Biochemist: The target is a zinc finger CGNR domain-containing protein from Nocardia, possibly just one domain of it.

Target sequence: MVSVFTFVSGNLALDFAGTVKERETGFVDLLTTPGALDEWLVVAGLLDRAPGCDATDFTAAVALREAVYRLAVAALTGEPWRDTDRELVNRTARGSKPVLGLRPDGGIDRGGDCDNALALIATEAVELLGGPDRARIKQCGRDACTRLYIDTSRAGSRRWCDMALCGNRAKSASFRARHGEQ

Starting minibinder: DRYEEAFRAAAEEYYREYRRLLREEEEEGIDNSDEIEHVRYNYRRFRRRNPRFWPRYRPLGPI

The predicted pose of the binder on its target:
Amino acid sequence: MVSVFTFVSGNLALDFAGTVKERETGFVDLLTTPGALDEWLVVAGLLDRAPGCDATDFTAAVALREAVYRLAVAALTGEPWRDTDRELVNRTARGSKPVLGLRPDGGIDRGGDCDNALALIATEAVELLGGPDRARIKQCGRDACTRLYIDTSRAGSRRWCDMALCGNRAKSASFRARHGEQ
Amino acid sequence: DRYEEAFRAAAEEYYREYRRLLREEEEEGIDNSDEIEHVRYNYRRFRRRNPRFWPRYRPLGPI
Repeated sequence: MVSVFTFVSGNLALDFAGTVKERETGFVDLLTTPGALDEWLVVAGLLDRAPGCDATDFTAAVALREAVYRLAVAALTGEPWRDTDRELVNRTARGSKPVLGLRPDGGIDRGGDCDNALALIATEAVELLGGPDRARIKQCGRDACTRLYIDTSRAGSRRWCDMALCGNRAKSASFRARHGEQ
Repeated sequence: DRYEEAFRAAAEEYYREYRRLLREEEEEGIDNSDEIEHVRYNYRRFRRRNPRFWPRYRPLGPI
């Protein structure tokens, strides 16, 4: 479990979209159950406790994730947004967000349910897609990888979403080609 | 706590990648400046979202 979720996209909504790997080939969905969604929401820092997502919550989360992915891909390819995707993200973003509170011991309590967490994710998607960082959205340069990320490099030259996996594989393939291995 | 364990595993991914990139620069002479800045950017975002799990004195190096 511990190494399954990664947060390398530079944006919460894109990290959420990244819970599906290799969308064009293997379509490896890391959100396998409502329990996996609970874990992702906690590890992503949206809630302090698992909200106990049910099947309805899970269906809503998957629908939101796919809408975010399609909107982001449309943005980077210069295609118009589907109205249904845009409207779903907008409706979800209008929901109540997790409630923050100060604990007596000086810590922060993040409380809420799955809908609250999804509303926060959708809000991040609206800010990304409607703001200047839209122009920095890229998709990983490795053919099988489909992870979306924010290119924060000064020259806009970053090509890989996950250095440990995607960047390393690309460099290893290039090394083998140069040295005649394979 | 399994959520703390999952947090720690995710956090360690940044550290492993950072160290790997530094080794690559030393051993192969590759300029990984953009890759290192990407790791730092994502690490800072992840850290800010997870203050309760953040190990206060864990040496993650000069990320």

Structural biologist: All the structures and binding outcomes here are computed predictions, not measurements.

Biochemist: Would H38Q, in the binder's second helix, compromise its hold on the target?

Structural biologist: Unlikely; the predicted hold stays about the same. H38 hydrogen-bonds to the target's V8 backbone and R158. Glutamine gives up those bonds but still rests against R158, so they seem dispensable. The starting design remains the parent, the best so far.

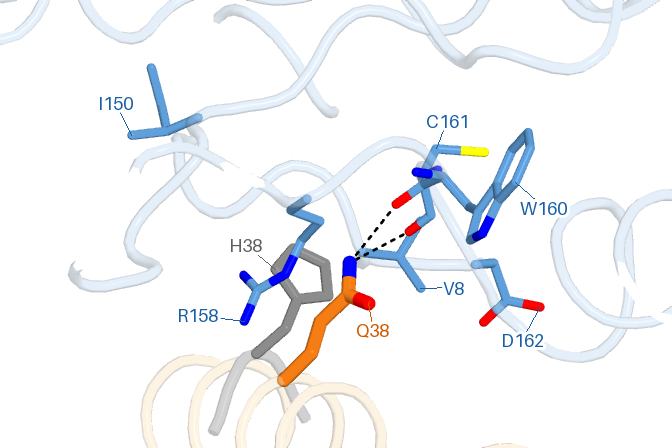
H38Q near target V8 and R158, with the old side chain gray, the new one orange and target residues blue. These views use one predicted model apiece and draw its polar contacts as dashes; the description keeps to bonds found in a majority of the models.

Biochemist: Do R52M and F53L, together in the third helix, reduce affinity?

Structural biologist: No, predicted affinity seems steady, and neither is kept. Methionine still lies against target D48, without arginine's salt bridge or hydrogen bond to its backbone. Position 53 only grazes target V42 either way.

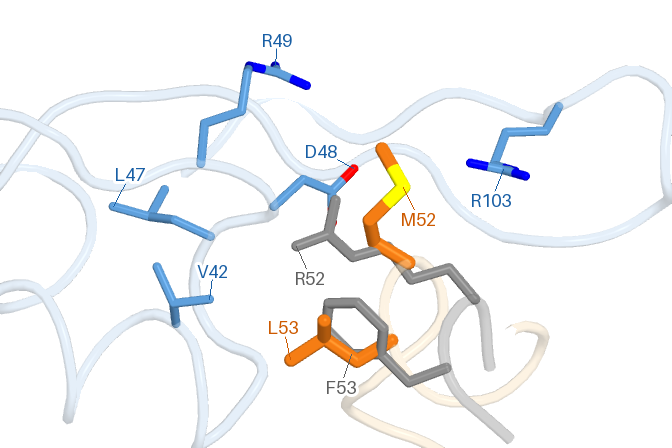
R52M and F53L, with target V42, D48 and R103.

Biochemist: Would N32D, in the loop before the second helix, count as affinity maturation?

Structural biologist: No, computed affinity stays flat. Aspartate turns a glancing contact with target K171 into a salt bridge, but exposed charge pairs often gain little over contact with water. The parent stays.

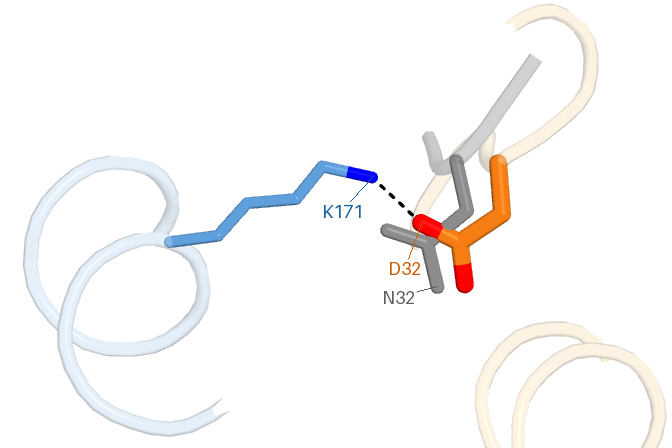
N32D beside target K171.

Biochemist: Would A10N in the first helix, with P51S in the third, loosen the hold?

Structural biologist: Unlikely; the predicted hold tightens greatly, making this the new parent. Asparagine keeps alanine's contact with target F7 and adds a hydrogen bond to the F5 backbone. Serine brushes target I108, where proline has no steady contact. Binder A6 also settles against target V43, and binder R49 against A44 and G45. The new bond may help, as may replacing a rigid proline, but the two substitutions share the credit.

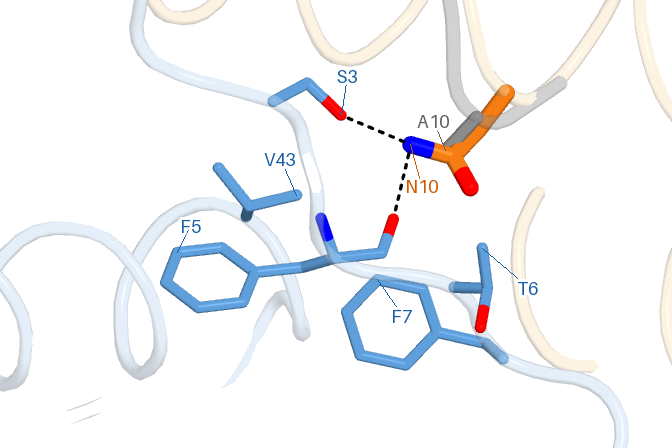
A10N, with target F5, T6 and F7.

Biochemist: Does S33R, in the second helix, lower affinity?

Structural biologist: No, modelled affinity holds steady, so the parent is unchanged. Serine has no consistent partner, while arginine lies against target R154. Repulsion between the positive charges may offset the added contact.

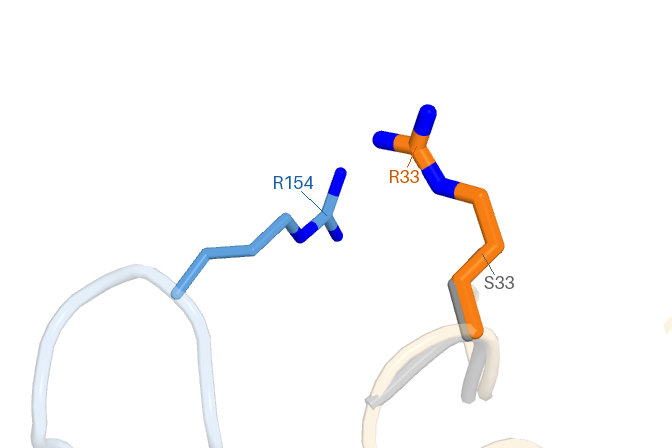
S33R beside target R154.

Biochemist: Would Y41E in the second helix, with N50E in the following loop, mature affinity?

Structural biologist: No, predicted affinity erodes severely, and both are discarded. In the parent, Y41 sits against target G10 and hydrogen-bonds to its backbone, while N50 bonds to the backbone of target V43. The variant can't be placed reliably on the target. Glutamate can't normally donate a hydrogen bond and is costly to bury, which could matter at either position.

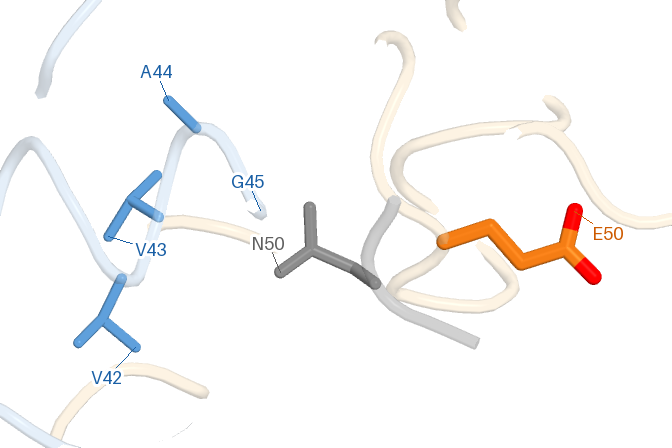
N50E, with target V42, V43, A44 and G45.

Biochemist: Would F46Y, in the second helix, compromise the hold?

Structural biologist: Yes, the predicted hold weakens drastically, so F46 stays. Phenylalanine nestles against target F7, whereas the tyrosine variant has no dependable bound structure. The only addition is a hydroxyl, which suggests this nonpolar spot lacks either room or a partner for it.

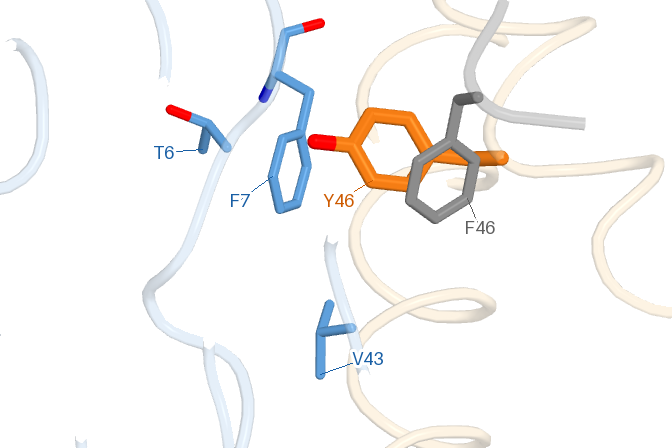
F46Y overlaid on the parent's pose, with target T6, F7 and V43.

Biochemist: Does R2K, at the start of the first helix, cost affinity?

Structural biologist: No, predicted affinity increases, and this becomes the parent. Lysine preserves arginine's salt bridge with target E39 and also leans on target V2, as binder Y3 now does. The slimmer side chain may let this end of the helix sit closer while keeping its charge.

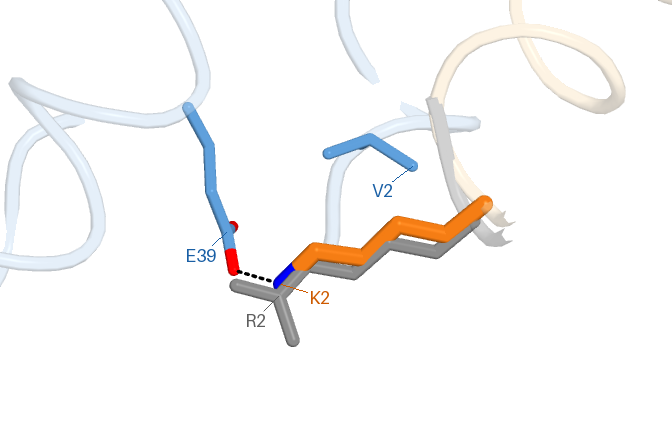
R2K, with target V2 and E39.

Biochemist: Is A9Q, further along that helix, an affinity-maturing change?

Structural biologist: No, computed affinity stays level, and it isn't adopted. Alanine has no lasting contact and glutamine only skims target S3, so the position looks peripheral.

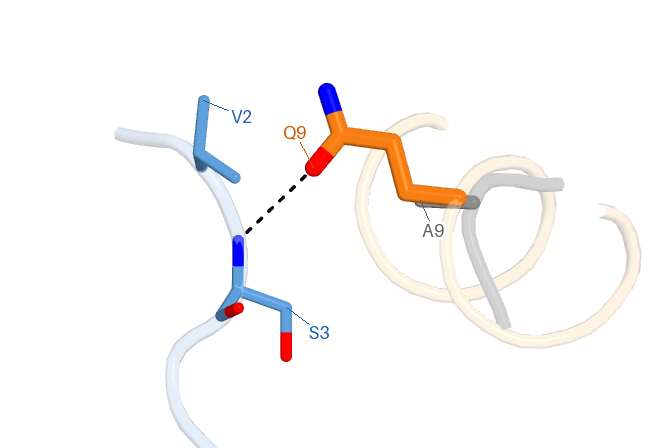
A9Q near target V2 and S3.

Biochemist: Would Y14E, also in the first helix, weaken the grip?

Structural biologist: Yes, the modelled grip is far weaker, so Y14 stays. Tyrosine hydrogen-bonds to the backbone of target F7. Glutamate loses that bond and brings a negative charge near target D162, and both effects probably hurt.

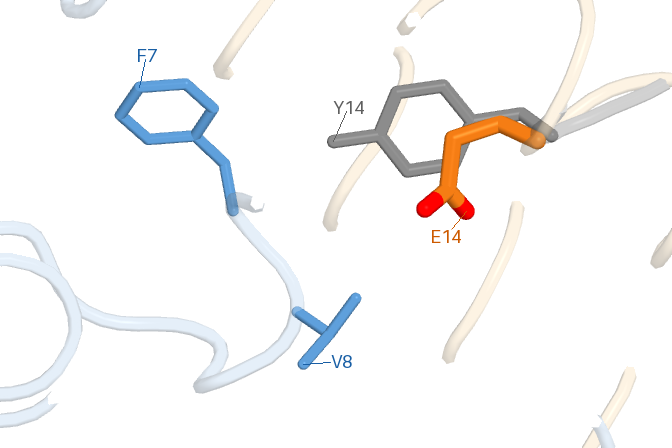
Y14E, with target F7 and V8.

Biochemist: Does P55I, in the third helix, reduce affinity?

Structural biologist: No, affinity is predicted to rise, giving a new parent. Proline scarcely reaches target D105, whereas isoleucine rests against it. Binder S51 gains a hydrogen bond to the target's I108 backbone and binder R49 meets target L46, although binder N50 loses its bond to V43. A larger nonpolar side chain and the removal of proline may both help seat this helix.

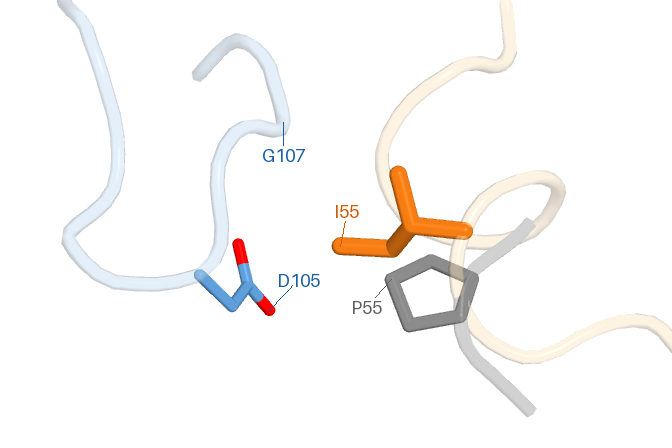
P55I, with target D105 and G107.

Biochemist: Would H38F mature affinity?

Structural biologist: No, predicted affinity is essentially flat, and H38 stays. Phenylalanine trades histidine's hydrogen bonds for contact with target V8, G10, T152 and R158. Since glutamine is tolerated too, this site seems to accept quite different chemistries.

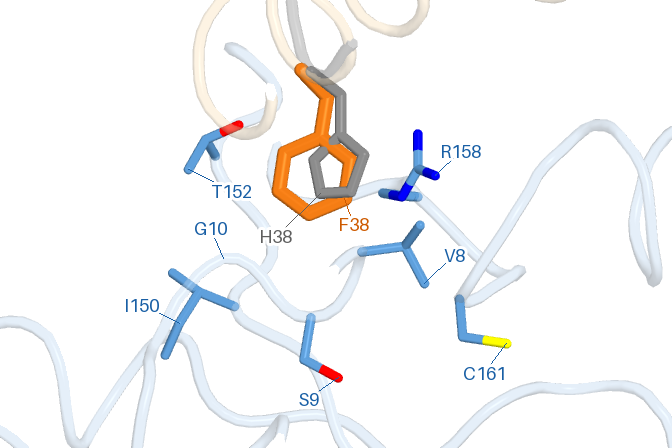
H38F, with target V8, G10, T152 and R158.

Biochemist: Would K2Y with R52Y compromise the hold?

Structural biologist: Yes, the predicted hold suffers badly, and the pair is dropped. Binder Y2 touches target M1 and hydrogen-bonds to E39, but the salt bridge goes, along with the contacts of binder positions 2, 3 and 6 with target V2. Binder Y52 lies against target D48 and R103, losing arginine's salt bridge and hydrogen bond. The R52M round tolerates that loss, which casts suspicion on position 2, though tyrosine at 52 could do its own harm.

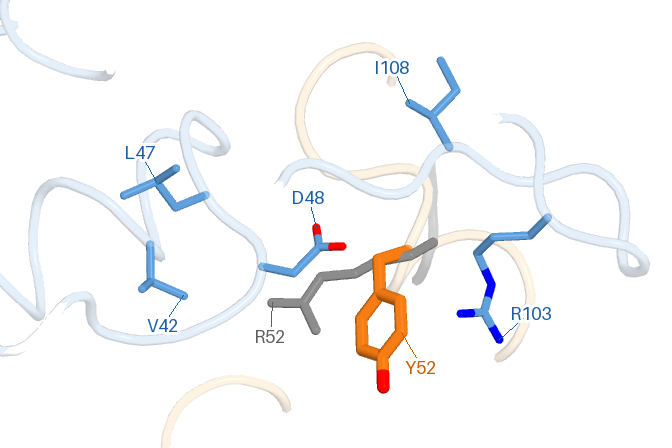
R52Y, with target D48 and R103.

Biochemist: Does K2Q alone reduce affinity?

Structural biologist: Yes, computed affinity decreases, so lysine stays. Glutamine merely brushes target M1, giving up both the E39 salt bridge and the contact with V2. Binder Y3 and A6 also leave V2, and binder R45 switches its salt bridge from target E124 to D15. Lysine apparently helps anchor this end of the helix.

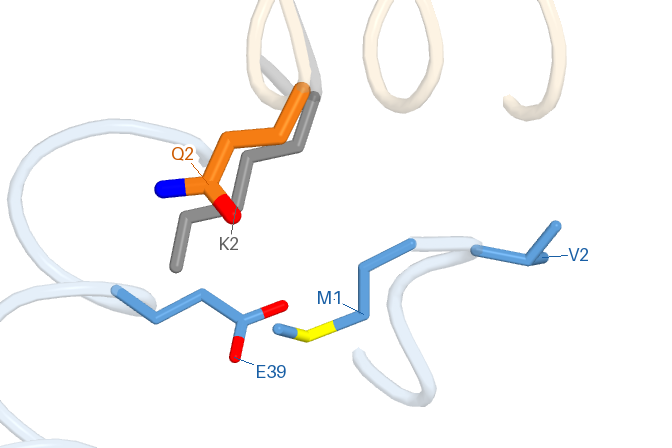
K2Q, with target M1, V2 and E39.

Biochemist: Would E17T, in the first helix, be a maturing substitution?

Structural biologist: No, modelled affinity hardly moves, and the parent stands. Glutamate rests on target A164, while the shorter threonine only grazes M163 and A164, so that contact probably contributes little.

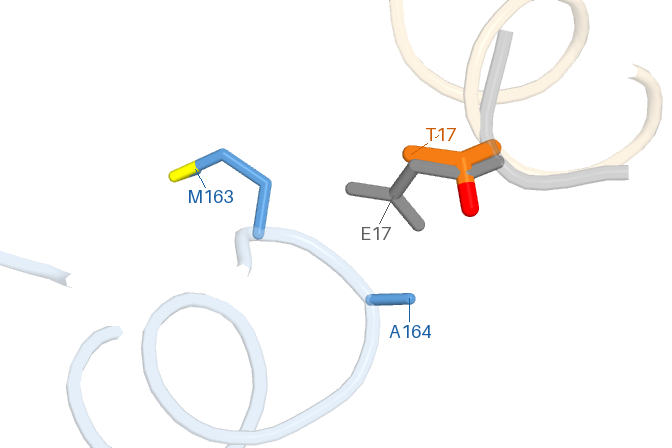
E17T, with target M163 and A164.

Biochemist: Would S33R loosen the hold of the current parent?

Structural biologist: Unlikely; the predicted hold is again about the same. Serine now just reaches target R154, and arginine lies against it, once more bringing like charges together. Binder R49 loses contact with target A44. The substitution isn't kept.

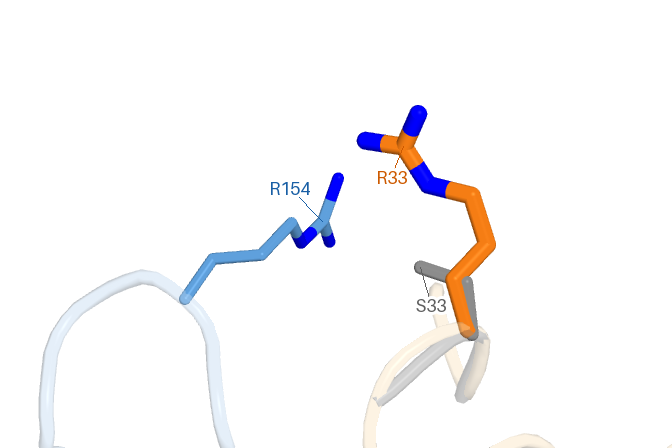
S33R in the current parent, beside target R154.

Biochemist: Which design comes out best overall?

Structural biologist: The one carrying R2K, A10N, P51S and P55I. It is predicted to bind far better than the start, with a confidently modelled interface.

Final sequence: DKYEEAFRANAEEYYREYRRLLREEEEEGIDNSDEIEHVRYNYRRFRRRNSRFWIRYRPLGPI

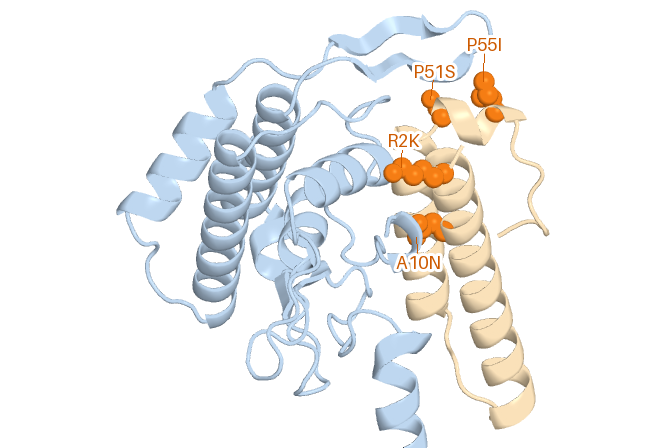
The final complex, with the target pale blue, the binder pale orange and side chains that differ from the start as orange spheres.

Biochemist: What does this target want from a binder?

Structural biologist: The predictions favor hydrogen bonds to the backbone of the target's loop from F5 to G10, supplied by binder N10, Y14, Y41 and N42, with phenylalanine at binder position 46 against target F7. N42 is never varied, and N10 and Y41 change only in paired substitutions, so their individual worth is less certain.

At one end, the predictions favor lysine at binder position 2, pairing with target E39 while touching V2. At the other, they favor isoleucine at 55 against target D105 and, alongside N10, serine at 51 by the target's I108 backbone. Both replace prolines. Binder positions 9, 17, 32, 33 and 38 tolerate the substitutions tried, and extra contacts there bring no clear predicted gain.

The changes to avoid, by these predictions, are tyrosine at 46, glutamate at 14, glutamates at 41 and 50 together, tyrosines at 2 and 52 together, and an uncharged glutamine in place of the lysine at 2.